# Substitutions in a minibinder against a DUF4174 domain protein

The binder covered a surface made of a helix, neighboring strands and loops, and a flexible-looking stretch near the N-terminus of its target, a DUF4174 domain-containing protein from Planctomycetota. This surface mixed acidic side chains, hydrophobic patches and exposed backbone.

Target sequence: MRIRAAGVASIAAALLCGCHGSDPEPRTDAGRRGAKEAVMSESDRSTTDRLVDRWRWRHRLLVVRSDRDALLAEQASLVESREAAWVDREMKLVLLTTDGGLVVDRFVDGGPVGESFSSGVEHLLVDRYGLESGHQGIAAALVGKDGGVKARWSELVDPEAVFDLVDAMPMRIREVRETEE

Starting binder, 72 residues: SDEELVRELLRFLKRQIKYKGFNVDVEVSVSGGIVTITVAPADESVTEEEFSKIVRHVRIWQAYFLVKYARQ

Predicted structure:
């Protein structure tokens, strides 16, 4: 199998406040992509499994899905403003776009940095965390270290609300007591 | 101004690209109230799969910058 060389992509965004947040899809000149429907590659399942395994028992997640890049960016900005508290609770922000997603590990020079993944992986994570309603607007789920969904939102999430929920969890209470000893 | 926006956004994107070691070139323009970011592979070594991953980063990075810029 031969790997095709990549083409040029263009990303367009409107500057005016209140505009619809959906940008035109990036366009590549490398050729046609195959169907993006529920047909998931084995590579997509393997990648999803590795991500979930990496997170399980190590990180709590805020998983956010939106069809509007500006809402995802706003969510990332809110998290960045509380980054120290976020990291202290071992949190990861997972952003689900219309064409894949990004795991935000940290912020560098004010920008979110992490691992991006395909739309196939995005679809599997949407199914796993029940974020179908984020197809339009925004949906979010707080995922505990055990992989279970602990809370849901249909709007931008205040990090302080996440912290309040996490701090009430038995595992978090134990973590804090062990550190203070 | 549009000139300041283009310069600052381009500087931001280039810093992030350099930090990640992404092998792409980026250009920014503004026309008619629309920001356009163009991403191109720097050479033939960039596969379609890797390029798609890079473009997803740039997509989120530009949205992040513009949200913060609009608040100034």
């Amino acid at each position: 199998m031969r790997i095709r060389a990549a083409g040029v992509a263009s990303i367009a965004a409107a500057l005016l406040c209140g505009c619809h947040g959906s940008d035109p899809e990036p366009r590549t000149d490398a050729g046609r992509r195959g169907a993006k429907e529920a047909v998931m590659s084995e590579s997509d399942r393997s990648t999803t499994d590795r991500l979930v395994d990496r997170w399980r028992w190590r990180h709590r997640l805020l998983v956010v899905r939106s069809d509007r890049d500006a809402l995802l960016a706003e969510q990332a900005s809110l998290v960045e403003s509380r980054e120290a508290a976020w990291v202290d609770r071992e949190m990861k922000l997972v952003l689900l776009t219309t064409d894949g997603g990004l795991v935000v590990d940290r912020f560098v020079d004010g920008g979110p940095v992490g691992e991006s993944f395909s739309s196939g992986v995005e679809h599997l994570l949407v199914d796993r965390y029940g974020l179908e309603s984020g197809h339009q607007g925004i949906a979010a789920a707080l995922v505990g270290k055990d992989g279970g969904v602990k809370a849901r939102w249909s709007e931008l999430v205040d990090p302080e609300a996440v912290f309040d929920l996490v701090d009430a969890m038995p595992m978090r209470i134990r973590e804090v007591r062990e550190t203070e000893e | 101004s549009d000139e300041e926006l283009v310069r600052e956004l381009l500087r931001f994107l280039k810093r992030q690209i350099k930090y990640k070691g992404f092998n792409v070139d980026v250009e920014v323009s503004v026309s008619g109230g629309i920001v356009t970011i163009t991403v191109a592979p720097a050479d033939e070594s960039v596969t379609e799969e890797e390029f798609s991953k890079i473009v997803r980063h740039v997509r989120i990075w530009q949205a992040y910058f513009l949200v913060k810029y609009a608040r100034q």

All structures were predicted, and each outcome came from comparing modelled interfaces rather than from measurement. The binder's second helix lay against the target from Asp69 to Glu80 and from Thr97 to Ser118, while its second strand paired with the target's N-terminal stretch. The starting design was the first lead.

## Round 1: L66Y

Leu66, in the binder's second helix, only grazed target Ala13 and Leu15. With tyrosine there, computed binding went down. The ring rested on Ala13, but binder Arg56 left target Phe117 and binder Arg71 lost its hydrogen bond to target Ser77. The extra bulk may have shifted the helix.

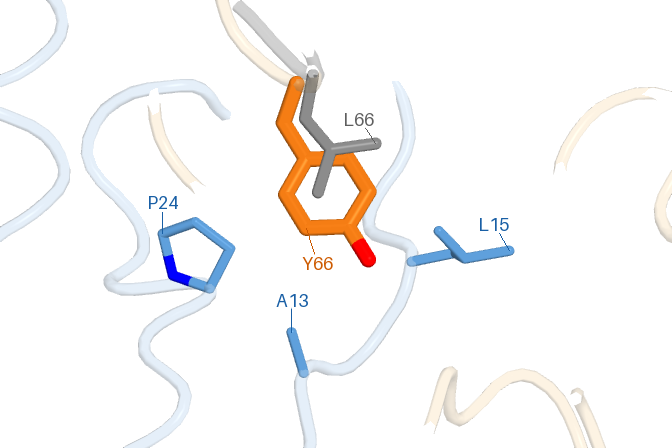
L66Y beside target Ala13, Leu15 and Pro24, with the old side chain gray, the new one orange and target residues blue. Throughout, dashed lines are the polar contacts of just the one model drawn; some don't hold up in repeat predictions, and the text doesn't count them.

## Round 2: W61I

Binder Trp61, on the same helix, lay against target Pro112 and hydrogen-bonded to its backbone. Isoleucine was computed to be unfavorable. It kept no stable contact, and binder His57 lost its hold on target Gly114 and Ser116. Isoleucine lacks both the broad ring and the NH donor that probably suited this site.

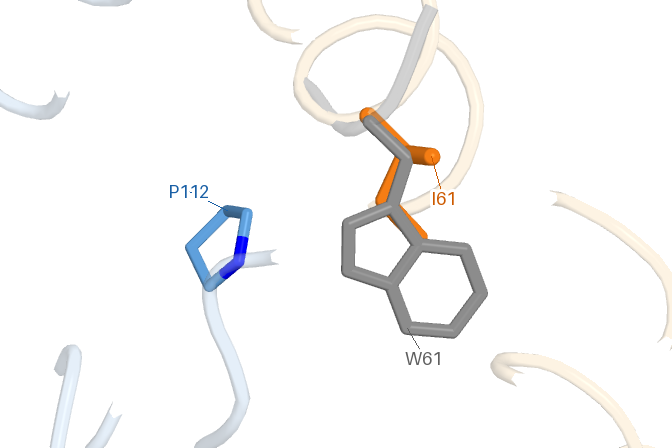
W61I with target Pro112.

## Round 3: R56D

Arg56, earlier in that helix, hydrogen-bonded to the backbone of target Asp99 and Phe117 and leaned on Phe117 and Ser118. Aspartate lowered computed binding. It merely brushed target Gly100, Gly101 and Phe117, suggesting that a short, charged side chain could replace neither the hydrogen bonds nor the packing.

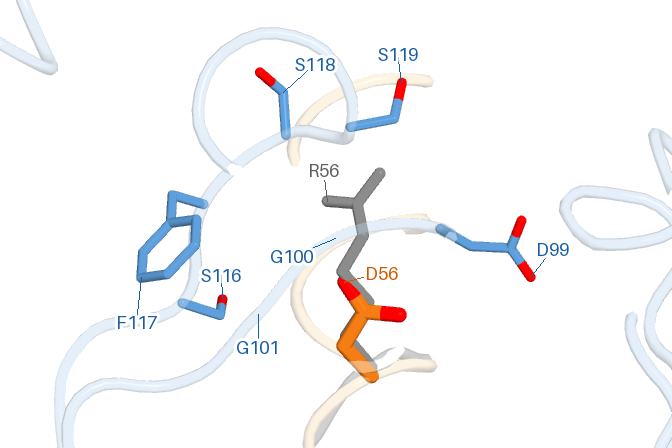
R56D among target Asp99, Gly100, Gly101 and Ser116 to Ser119.

## Round 4: R59Q

From the middle of the helix, binder Arg59 formed a salt bridge with target Asp69 and a hydrogen bond with Thr98. Computed binding fell with glutamine. The neutral side chain gave up both interactions and settled on target Ile11, so the positive charge probably mattered.

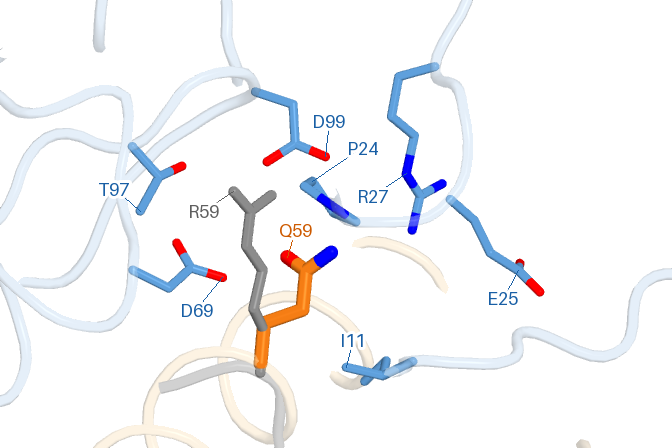
R59Q with nearby target residues, including Ile11, Asp69 and Asp99.

## Round 5: R59D

The same arginine, paired with target Asp69, was next replaced by aspartate. Computed binding dropped sharply. Asp59 also touched Ile11, but it put a negative charge close to Asp69. Repulsion on top of the lost salt bridge would explain why reversing the charge cost more than removing it.

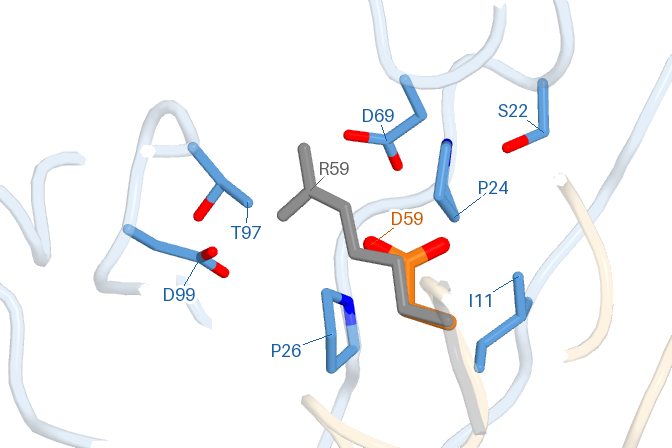
R59D near target Ile11, Asp69, Thr97 and Asp99.

## Round 6: V39E

Val39, in the binder's second strand, shared a backbone hydrogen bond with target Ala9. Glutamate proved unfavorable in the computation. That bond survived, but binder Pro41 lost target Ala6, and binder Phe51 lost Ala6 and Ala9 while gaining Ala5. A charge may have disturbed the nonpolar packing around the strand.

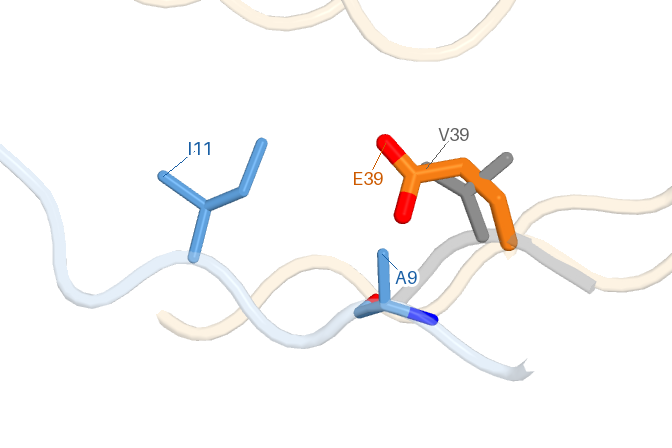
V39E beside target Ala9 and Ile11.

## Round 7: Q62R

Gln62, in the binder's second helix, rested against target Ile11. Arginine sent computed binding up by a large margin. It kept Ile11, added Ala13, hydrogen-bonded to the Ala12 backbone and formed salt bridges with target Asp23 and Asp69. A long, positively charged side chain plausibly suited this mix of hydrophobic and acidic groups. Q62R was carried forward as the current lead.

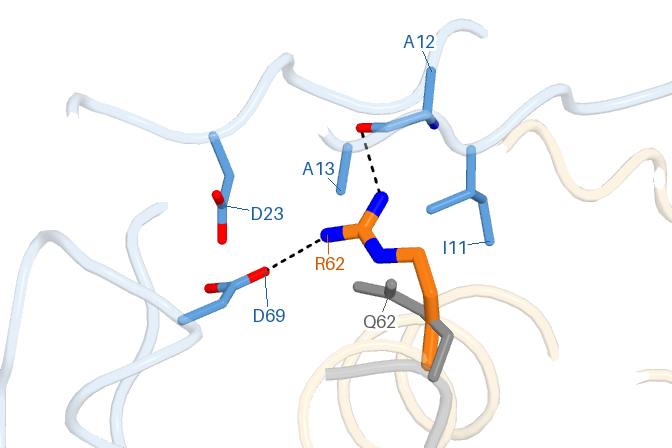
Q62R with target Ile11, Ala12, Ala13, Asp23 and Asp69.

## Round 8: R56M

In the current lead, binder Arg56 still hydrogen-bonded to the target's Asp99 backbone and touched Phe117 and Ser118. Methionine left computed binding about level and was not kept. It lay against target Thr97, Gly101 and Ser116, and binder Arg59 traded a salt bridge with target Glu25 for one with Asp99. However, binder Lys53 and His57 lost their hydrogen bonds to target Ser116 and Gly114, perhaps cancelling any benefit.

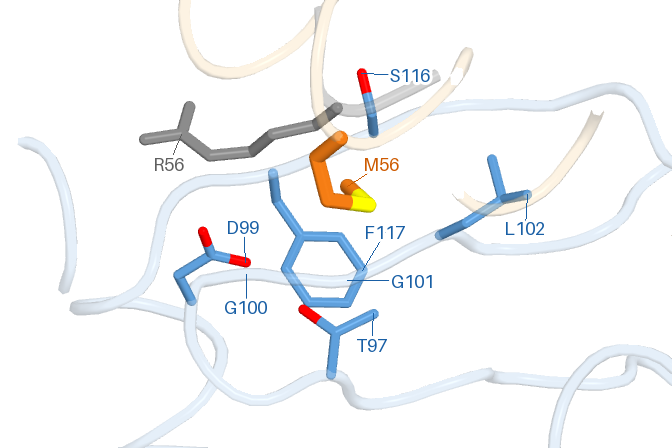
R56M among target residues including Thr97, Asp99, Gly101, Ser116 and Phe117.

## Round 9: R56L

Leucine then replaced the same Arg56, with its contacts to target Asp99, Phe117 and Ser118. Computed binding went up. Leu56 sat on target Thr97, Gly100 and Gly101, and binder Arg59 again switched to Asp99. This time the Lys53 and His57 hydrogen bonds survived, although binder Tyr19 lost its bond to target Arg106 and binder Arg62 its bridge to Asp69. Compact and nonpolar, leucine probably fitted this glycine-rich turn better than flexible methionine or charged aspartate. The current lead became Q62R/R56L.

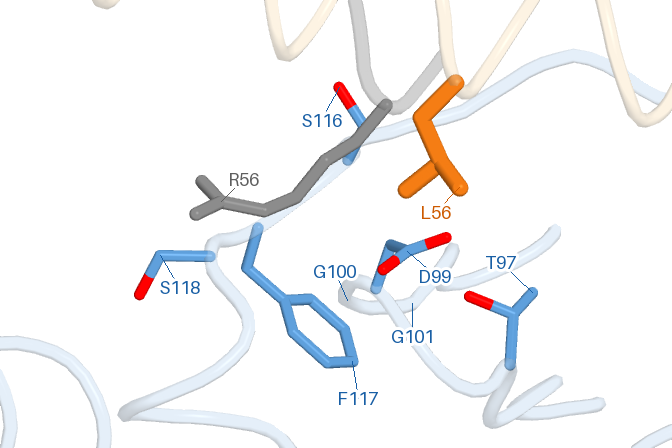
R56L near target Thr97, Asp99, Gly100, Gly101 and Phe117.

## Round 10: A42L

Ala42, in a binder loop, had no lasting contact with the target. Leucine was computed to be neutral and was set aside. It too stayed clear of the target. Binder Arg62 regained its bridge to target Asp69, without evident benefit.

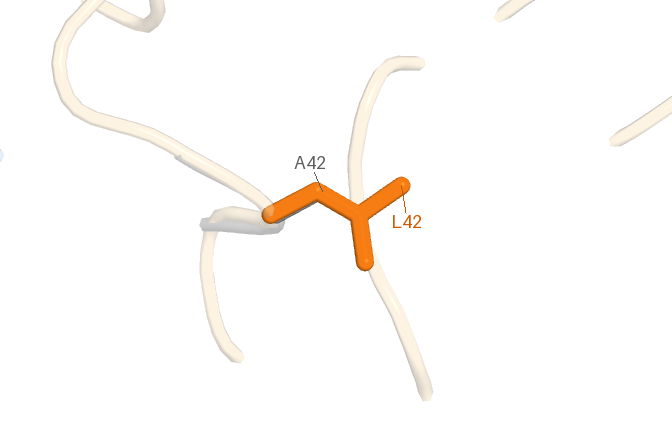
A42L, with the old binder overlaid on the new pose and no target residue near enough to draw.

## Round 11: K53Q

Lys53, early in the binder's second helix, touched target Ser116 and made a backbone hydrogen bond to it. The change to glutamine was computed to be unfavorable. Gln53 still touched Ser116, but the bond disappeared, as did contacts from binder Val55 to target Ile11 and binder His57 to target Val113. The helix may have shifted, though the contacts did not reveal why lysine was preferred.

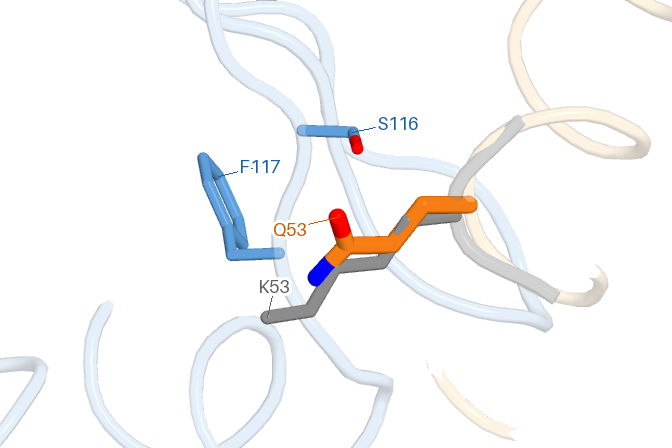
K53Q beside target Ser116 and Phe117.

## Round 12: S31E

Ser31, in the binder's first strand, lay outside the interface. Computed binding hardly moved with glutamate, and the current lead stood. The new charge found no target partner, which likely explained the indifference.

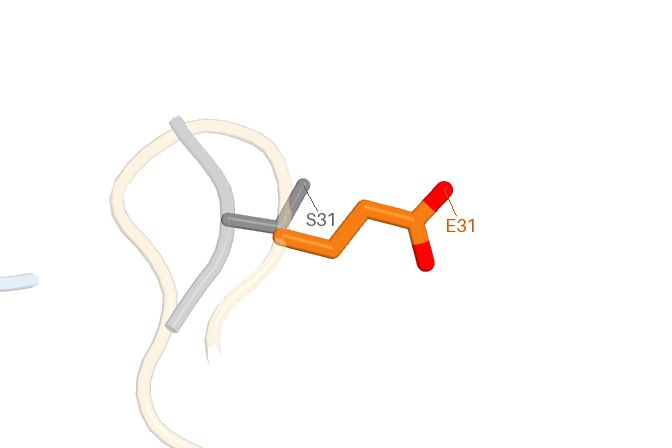
S31E, with no target residue close enough to show.

## Round 13: S52D

Binder Ser52 belonged to the second helix but did not consistently touch the target. Aspartate made no appreciable difference to computed binding and was not retained. It formed no stable contact either, although the bridge from binder Arg62 to target Asp69 reappeared.

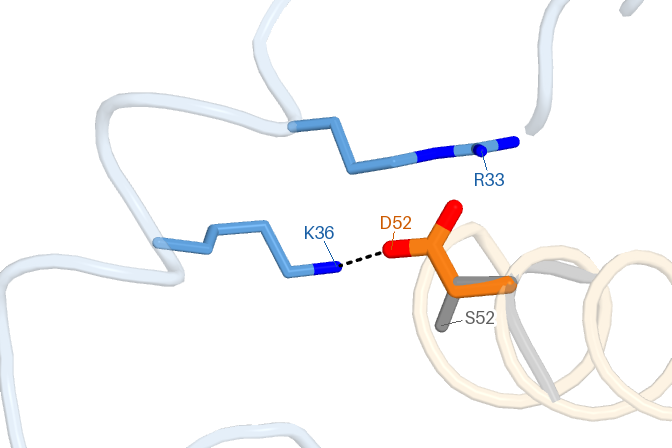
S52D with target Arg33 and Lys36, the old binder overlaid on the new pose.

## Round 14: I34T

Ile34, in the binder's second strand, had no persistent target partner. With threonine, computed binding held steady, leaving the current lead in place. Thr34 skimmed target Ala12, Ala13 and Leu15, apparently too lightly to matter.

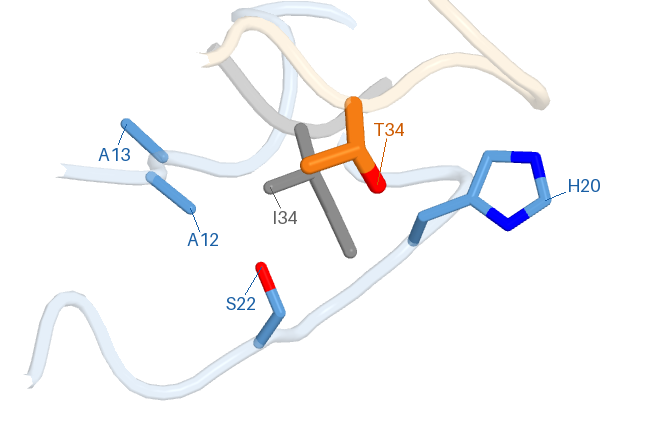
I34T near target Ala12, Ala13, His20 and Ser22, with the old binder superimposed on the new pose.

## Round 15: D2N

Asp2, at the start of the binder's first helix, made no regular contact. Asparagine left computed binding essentially unchanged and was not adopted. It grazed target Leu15, and binder Arg62 again reached target Asp69. That bridge's return after unrelated, neutral substitutions suggested a marginal contact.

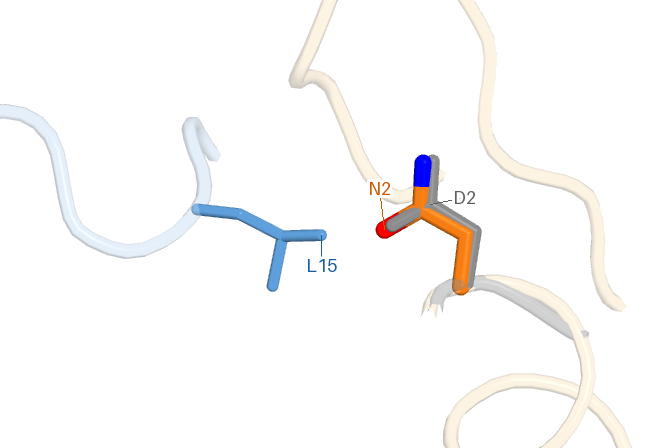
D2N beside target Leu15, with the old binder laid over the new pose.

## What the target wants from a binder

The best design was Q62R/R56L, with a confidently modelled interface and predicted binding far above that of the start.

Final sequence: SDEELVRELLRFLKRQIKYKGFNVDVEVSVSGGIVTITVAPADESVTEEEFSKIVLHVRIWRAYFLVKYARQ

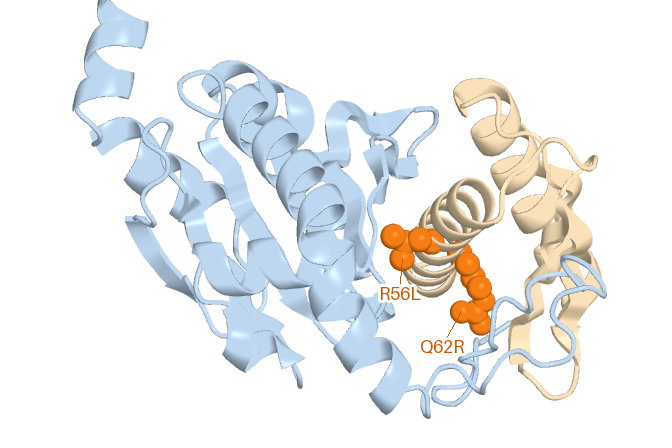
The final complex, with the target pale blue, the binder pale orange and the substituted side chains as orange spheres.

The predictions favored an interface carried by the binder's second helix. They preferred arginine at 59, facing target Asp69 and Asp99, leucine at 56 on the Thr97 to Gly101 turn, tryptophan at 61 on Pro112, and lysine at 53 beside Ser116. Arginine at 62 brought the large computed gain, although only its packing on target Ile11 persisted in the final model, leaving the role of its salt bridges uncertain.

Other binder contacts went untested. Tyr64 nestled between the target's helix and its Gly110 to Pro112 segment, Lys68 paired with target Glu80, Arg15 paired with target Asp109, and Gln16, Lys20 and His57 hydrogen-bonded to target backbone.

The predictions disfavored losing the positive charge at binder position 59 and, more strongly, reversing it. They also argued against acidic residues at 39 and 56, isoleucine in place of the ring at 61, and tyrosine at 66. The substitutions tried at noncontacting positions 2, 31, 34, 42 and 52 offered no computed gain.